Mutations in a minibinder against a DUF222 domain-containing protein

The target was a DUF222 domain-containing protein from Mycobacteriales.

Target sequence: MNPHRPRKPRPEVPAVALLREWREHVEQTERRVRDGDYGYYTGCECCDGIVLTDARDRLESIMRNGGRRAHRLRIAVESLDRRFLLVTAEDPNSWRSQPWWRRRVPHG

Starting binder sequence: PSSNLLWTLQKSMMAKFRKEGASMDELKKFSEDDFVDIFALVEKKAGKSLNDAREVHRAVMDMPISDLQEIPRIVAEAKQ

Predicted structure:
């Protein structure tokens, strides 16, 4: 242990890895709707989806800060966002302080 | 804790309650501010700080349902 070394900030996760996580969440949600599992997330697959929305927060930050260099990323994220919106509805129990992607519930 | 961690805590507790067959109705009535207090008690019961969504989720899923049901009741009584 090096007691004189300041704690390093977390390294940034690559955008491609974050995009994969968001895609996984969208695909999990589509699968739940296809299977008729509407409403709040439940079970292990729901639990994984809960933590995967953090990836969308990080993608938002990258897109806001990336200027024109983030153009291809924005296109990919927007495509996934549209798919997500098709299989979700607004969550009436959500807190208005949360970003829109956390205020959704699976809906067919 | 950040708003993402509070959200994660809420959803993780809802998932746990449903998995264990417990009613989520009382849990849905708490505000985000109430969840600041719930978060502190979850950390105390877990015996450690919870600093990201995976840690929060793991702590909730590993905690006995009786503890998770008691914590919101303590917060509700303290607010009366």
């Amino acid at each position: 242990m090096n007691p004189h070394r300041p704690r390093k900030p977390r390294p940034e996760v690559p955008a491609v890895a974050l995009l994969r996580e968001w895609r996984e969440h969208v695909e999990q949600t589509e699968r739940r709707v296809r299977d008729g599992d509407y409403g709040y997330y439940t079970g292990c697959e729901c639990c994984d989806g809960i933590v995967l929305t953090d990836a969308r927060d990080r993608l938002e930050s990258i897109m806001r800060n990336g200027g024109r260099r983030a153009h291809r990323l924005r296109i990919a994220v927007e495509s996934l966002d549209r798919r997500f919106l098709l299989v979700t509805a607004e969550d009436p129990n959500s807190w208005r302080s949360q970003p829109w992607w956390r205020r959704r519930v699976p809906h067919g | 804790p950040s708003s993402n961690l509070l959200w994660t805590l809420q959803k993780s507790m809802m998932a746990k309650f449903r998995k264990e067959g417990a009613s989520m109705d009382e849990l849905k009535k708490f505000s985000e501010d109430d969840f600041v207090d719930i978060f502190a008690l979850v950390e105390k019961k877990a015996g450690k700080s919870l600093n990201d969504a995976r840690e929060v989720h793991r702590a909730v899923m590993d905690m006995p349902i009786s503890d998770l049901q008691e914590i919101p009741r303590i917060v509700a009584e303290a607010k009366q």

No binder was made or assayed; all structures and binding effects were predicted.

1. F35R replaced Phe35, on helix 2 of the binder, which rested against target Trp95. Against the target, the mutation made for a far worse predicted binder, and the starting design remained the running best. The variant could not be placed reliably. A flexible, charged chain was probably a poor substitute for a phenyl ring beside the target's indole.

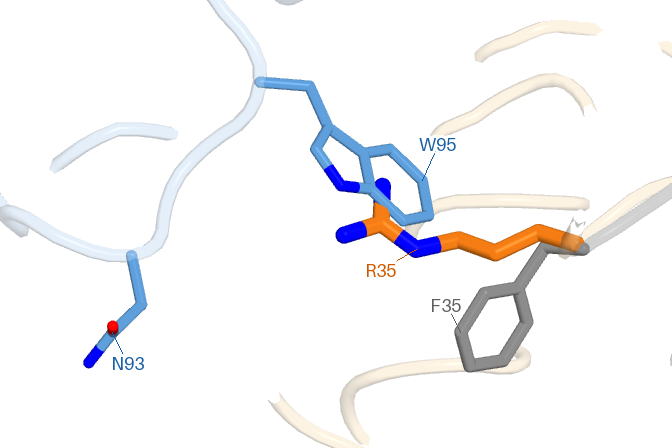
F35R laid onto the earlier design's pose, with the old side chain gray, the new one orange, and target Asn93 and Trp95 blue. Each close-up shows one of several predicted models, with close polar atoms joined by dashes; the text follows the consensus of the predictions, so the two can differ.

2. F35W put a larger ring at the same contact with target Trp95. The variant was expected to bind less tightly than the running best and was set aside. The new ring still met Trp95, but binder Glu32 lost its hydrogen bond to target Gln98. Although helix 1 gained contacts, the added bulk may have disturbed this polar neighbor.

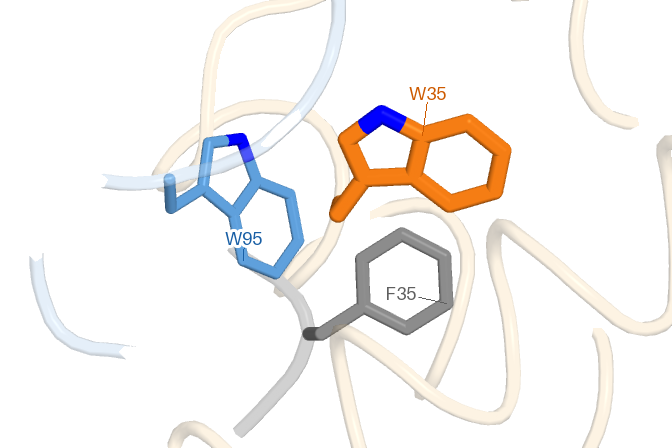
F35W beside target Trp95.

3. A15W (helix 1), S31V (a loop) and A53L (helix 3) enlarged residues that only grazed the target: Ala15 at target Tyr41 and Ile50, Ser31 at Trp95, and Ala53 at Val51. Once they were introduced, the modelled interaction weakened, and none was kept. Binder Trp15 reached target Thr42 and Gly43, Leu53 met target Ile50, and Val31 had no lasting partner. The binder shifted, and its Trp7 and Arg18 lost hydrogen bonds to the target backbone, perhaps the price of accommodating larger side chains.

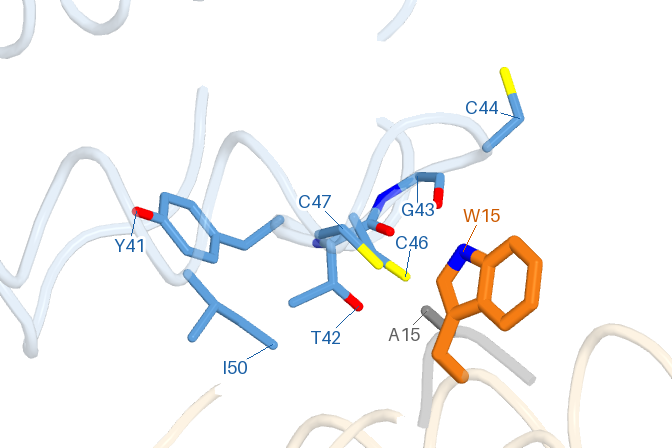
A15W with target Tyr41, Thr42, Gly43 and Ile50.

4. E32G removed a helix 2 side chain that lay against target Trp95 and hydrogen-bonded to Ser97 and Gln98. The resulting design was predicted to be a much looser binder than the running best and was dropped. No dependable binding arrangement emerged. Glycine cannot supply those side-chain contacts and may also have destabilized the helix.

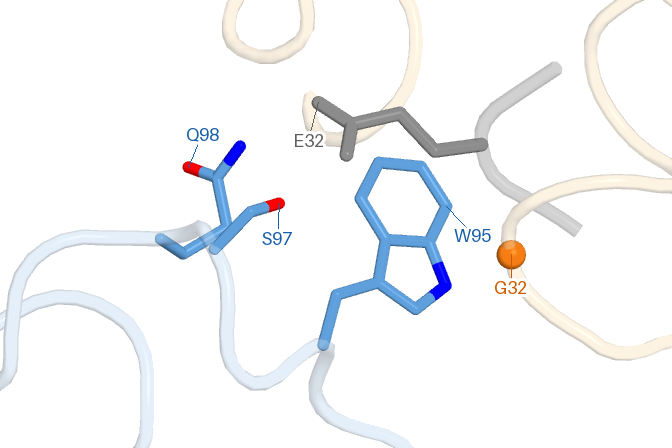
E32G with target Trp95, Ser97 and Gln98.

5. H57E replaced the helix 3 histidine that touched target Val51. It likely made the binder neither tighter nor looser in the prediction, so the running best stood. Glu57 only brushed target Ile50, while binder Leu6 and Trp7 gained contacts with target Trp95 and Leu52, respectively. Either the histidine contributed little here or these gains offset its loss.

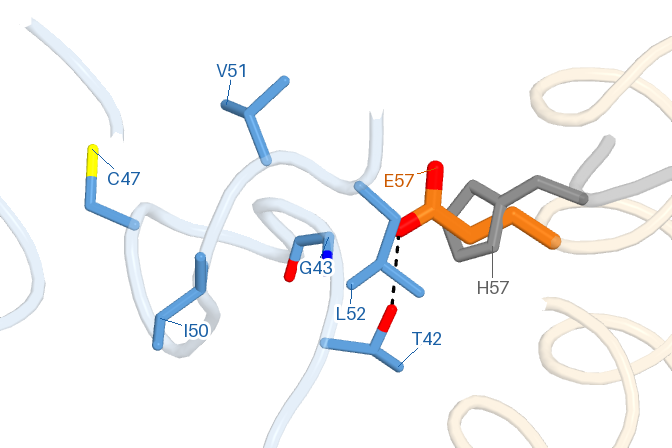
H57E with target Ile50, Val51 and Leu52.

6. H57Q exchanged the same histidine, beside target Val51, for a neutral amide. With it, the computed affinity rose, and the variant became the running best. Gln57 lay against target Glu45. An uncharged polar group plausibly suited that acidic neighbor better than glutamate would, although the contacts did not explain its advantage over histidine.

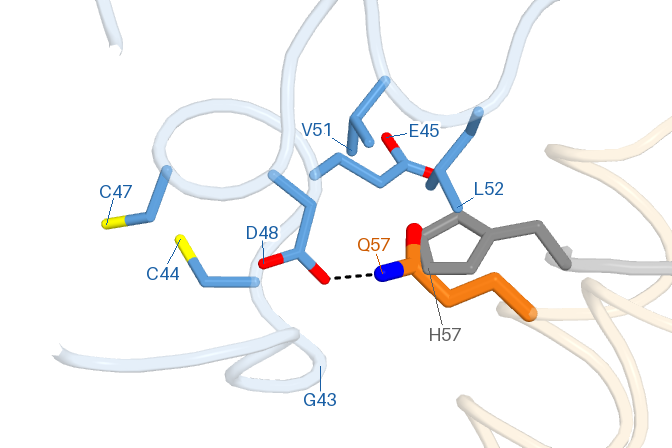
H57Q with target Glu45, Asp48 and Val51.

7. L6M on helix 1 came with the loop mutations F30L and S31W. Binder Leu6 and Ser31 had skimmed target Trp95, and the Phe30 backbone had hydrogen-bonded to it. The set made for a far worse predicted binder and was discarded. Met6 settled against Trp95, but neither loop residue held contact, and binder Ser3 and Glu32 lost their bonds to target Gln98. A reshaped loop was one possible cause, though no mutation was isolated.

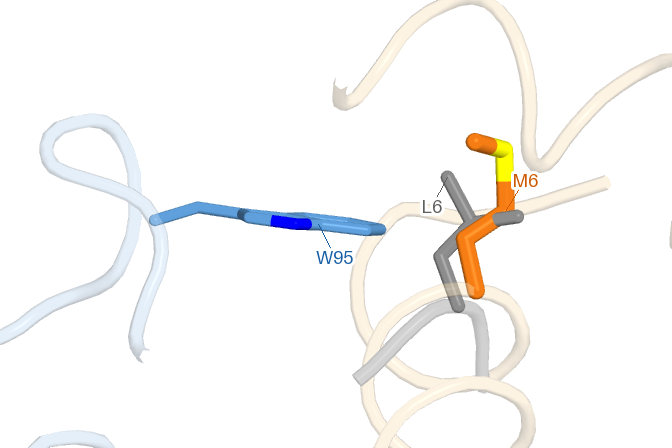
L6M beside target Trp95.

8. S3N, W7Q and A15K all altered helix 1. Binder Ser3 had hydrogen-bonded to target Gln98 and Arg102, Trp7 had leaned on both and bonded to the Arg102 backbone, and Ala15 had touched target Tyr41. The variant was expected to bind far less tightly than the running best and was not retained. Its position on the target was uncertain. Losing the broad indole surface was a plausible cause, inseparable from the other changes.

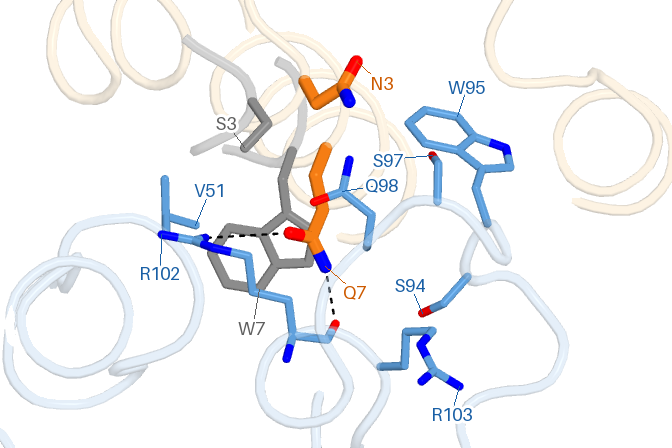
W7Q and S3N with target Trp95, Gln98 and Arg102.

9. R18N on helix 1 was combined with A53S and the reversion Q57H. Binder Arg18 had hydrogen-bonded to the backbone of target Tyr40 and Tyr41, Ala53 had lacked a stable partner, and Gln57 had touched target Glu45. Once these were introduced, the predicted interaction strengthened greatly, giving a new running best. Asn18 bonded to the target Tyr41 backbone, and Ser53 met target Ile50 and bonded to Asp54. His57 nestled among target Gly43, Glu45 and Ile50, bonding to the Gly43 backbone. Only R18N and A53S now differed from the start, so the gain over it belonged to that pair, perhaps because short polar chains form hydrogen bonds with little loss of freedom.

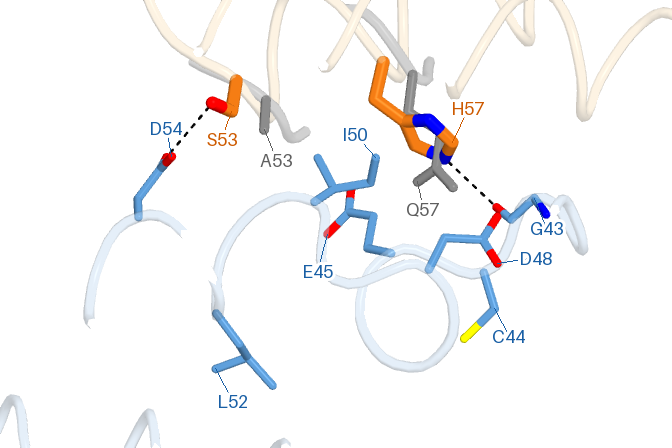
Q57H and A53S with target Gly43, Glu45, Ile50 and Asp54.

10. W7Y accompanied R54K and R58K on helix 3. Binder Trp7 had covered target Gly49, Ile50, Gln98 and Arg102; both binder arginines had formed salt bridges with target Glu45. The result was a looser predicted binder than the running best and was rejected. Tyr7 preserved the bond to the target Arg102 backbone but left Gly49 and Ile50 for Ser94 and Trp95, and neither lysine kept a salt bridge. Either loss could have mattered, despite the conservative chemistry.

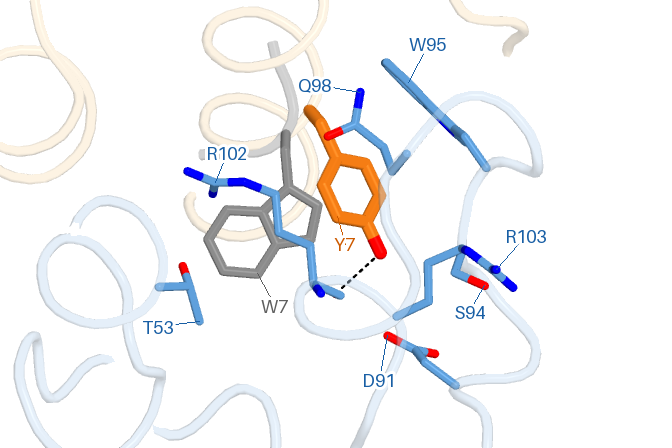
W7Y with target Ser94, Trp95, Gln98 and Arg102.

11. A15M lengthened the helix 1 residue that touched target Tyr41. By prediction, it likely made a tighter binder than the running best, and it was carried forward. Met15 spanned target Tyr40, Thr42 and Ile50, and amid some rearrangement along the helix, binder Lys11 gained a hydrogen bond to the target Arg104 backbone. The flexible, nonpolar chain probably filled space beyond alanine's reach.

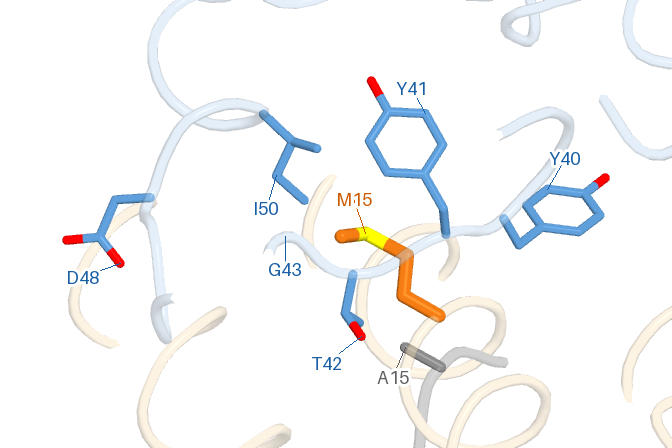
A15M with target Tyr40, Thr42 and Ile50.

12. S53D replaced the helix 3 serine that touched target Val51 and hydrogen-bonded to Asp54. With it, the computed affinity fell sharply, so serine stayed. Asp53 formed a salt bridge with target Arg102 but sat near the like charge of Asp54, and binder Trp7 lost hold of target Ile50 and Thr53. Trading a hydrogen bond for repulsion apparently outweighed the new ion pair.

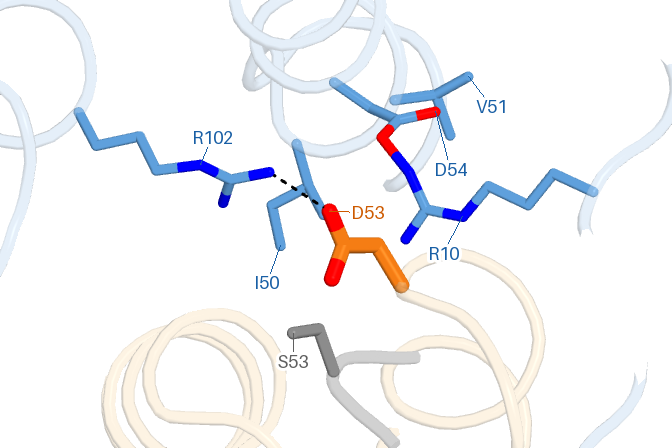
S53D with target Val51, Asp54 and Arg102.

13. Q10K, M15A and N18H changed helix 1. Binder Gln10 had bonded to the target Asn93 backbone and touched Trp95, Met15 had covered target Tyr40, Thr42 and Ile50, and Asn18 had bonded to the Tyr40 backbone. Together they made for a worse modelled binder and were dropped. Lys10 kept the glutamine's contacts, but Ala15 reached only target Tyr41, which His18 scarcely met. The binder moved, and its Lys11 lost a salt bridge with target Asp91. Reduced contact around Tyr40 may have contributed.

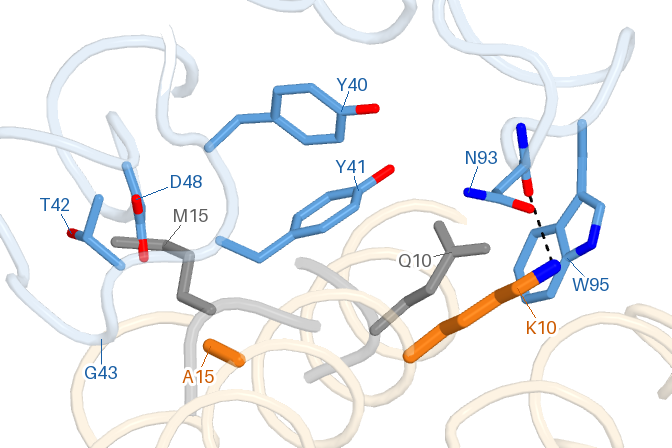
M15A and Q10K with target Tyr40, Tyr41, Asn93 and Trp95.

14. N4L replaced the asparagine early in helix 1 that hydrogen-bonded to target Asp54. The variant was expected to bind much less tightly than the running best and was set aside. Leu4 pressed against target Asp54 and Arg102, the binder shifted, and its Met14 and Met15 left target Tyr40. Leucine probably covered charged groups without offering them a polar partner.

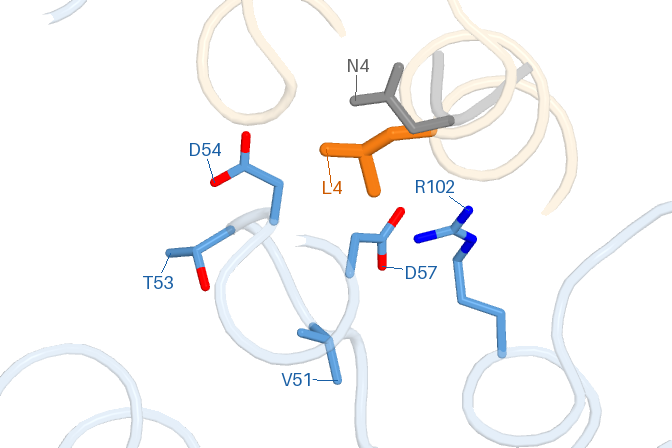
N4L with target Asp54 and Arg102.

15. M24W altered a loop residue resting on target Tyr40. Once it was introduced, the predicted interaction weakened, and methionine was retained. Trp24 still touched Tyr40, but binder Trp7, Lys11 and Met14 lost contacts with target Thr53, Arg104 and Asn93, respectively. The rigid ring may have nudged helix 1 out of its fit.

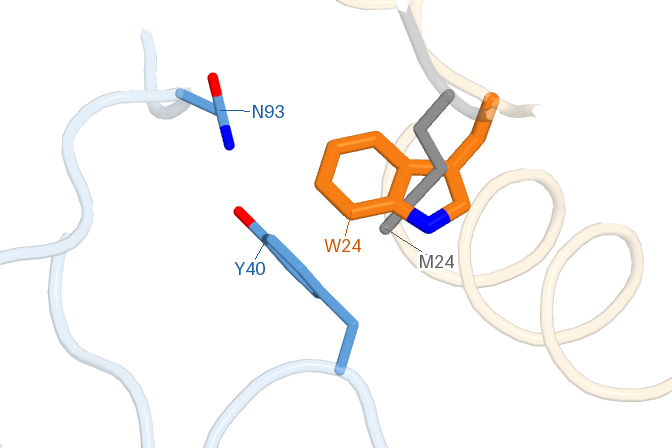
M24W with target Tyr40 and Asn93.

16. T8I and M14V on helix 1 came with S53T. Binder Thr8 had grazed target Ile50, Met14 had bridged target Tyr40 and Asn93, and Ser53 had engaged target Val51 and Asp54. The resulting design was computed to be a far looser binder than the running best and was discarded. Ile8 met target Ile50, Val14 lay on target Tyr40 and Tyr41, and Thr53 touched Asp54 without a hydrogen bond. Binder Trp7 and Gln10 also lost bonds to the target backbone. These beta-branched chains may have fitted their helical sites poorly, though none was tested alone.

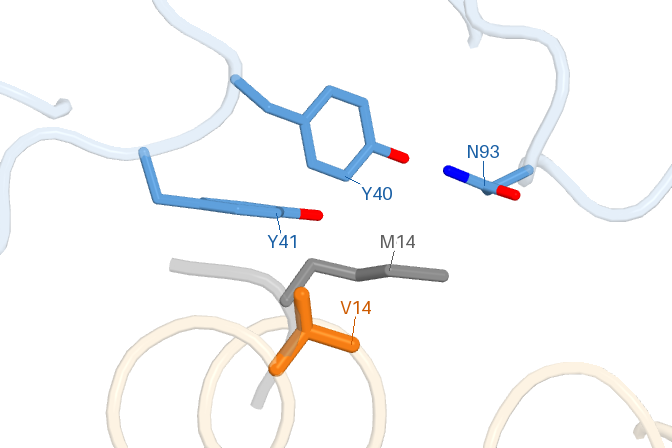
M14V with target Tyr40, Tyr41 and Asn93.

17. R58N replaced the helix 3 arginine that formed a salt bridge with target Asp48. It likely left predicted binding neither tighter nor looser, and the running best stood. Asn58 made no persistent contact, while binder Arg54 and His57 picked up target Val51. The salt bridge seemed dispensable, or was compensated for.

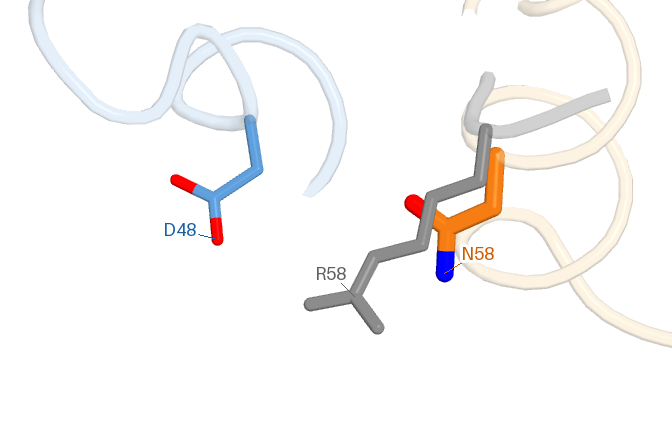
R58N with target Asp48.

18. M24Y, E32F and H57W introduced large aromatic side chains. Binder Met24 had touched target Tyr40, Glu32 had engaged target Trp95, Ser97 and Gln98, and His57 had bonded to the target Cys47 backbone beside Asp48 and Ile50. With these mutations, the modelled affinity fell steeply, and none was kept. Tyr24, Phe32 and Trp57 met target Tyr41, Trp95 and Val51, respectively, but the hydrogen bonds from positions 32 and 57 vanished. Aromatic contact apparently could not replace them.

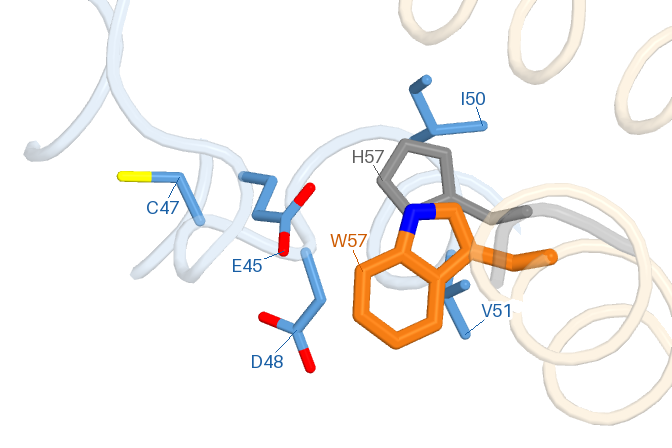
H57W with target Cys47, Asp48, Ile50 and Val51.

19. E32T shortened the residue that lay on target Trp95 and bonded to Ser97 and Gln98. Against the target, it made for a far worse predicted binder, and glutamate stayed. Thr32 kept the Trp95 contact but neither hydrogen bond. Together with E32G, this suggested that the position needed glutamate's reach and its carboxylate.

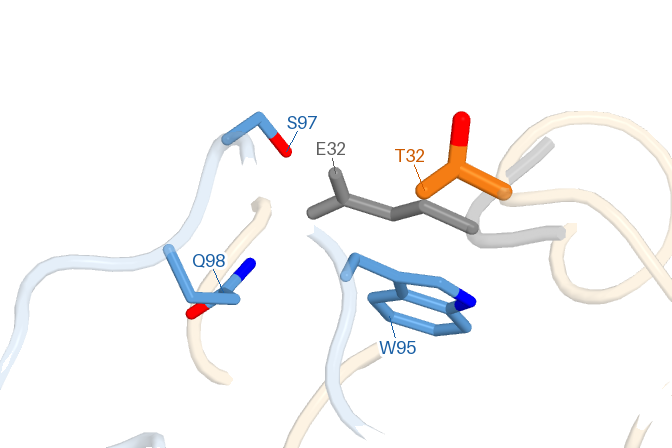
E32T with target Trp95, Ser97 and Gln98.

The best design overall came from trial 11. It carried A15M, R18N and A53S and was predicted to bind far better than the start.

Final binder sequence: PSSNLLWTLQKSMMMKFNKEGASMDELKKFSEDDFVDIFALVEKKAGKSLNDSREVHRAVMDMPISDLQEIPRIVAEAKQ

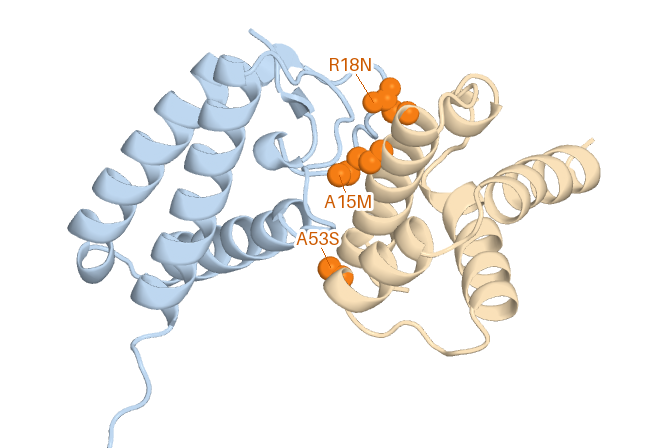
The final complex, with the target pale blue, the binder pale orange and the side chains that differ from the start as orange spheres.

The predictions favored a binder that met target Trp95 with Phe35, in preference to arginine or tryptophan, and reached target Ser97 and Gln98 with Glu32. At target Asp54, they favored the small, neutral hydrogen-bond donors Asn4 and Ser53 of the binder. Around target Tyr40, flexible nonpolar chains did best, with binder Met15 preferred to alanine and Met24 to tryptophan. Binder Trp7, spanning target Ile50, Thr53, Gln98 and Arg102, also appeared important, as did Asn18 at the target Tyr40 backbone, although both were changed only in combinations. Binder positions 57 and 58 tolerated polar replacements.

The predictions disfavored an acidic or nonpolar side chain facing target Asp54, a shorter residue at binder position 32, and added bulk that gained surface contact at the expense of existing hydrogen bonds.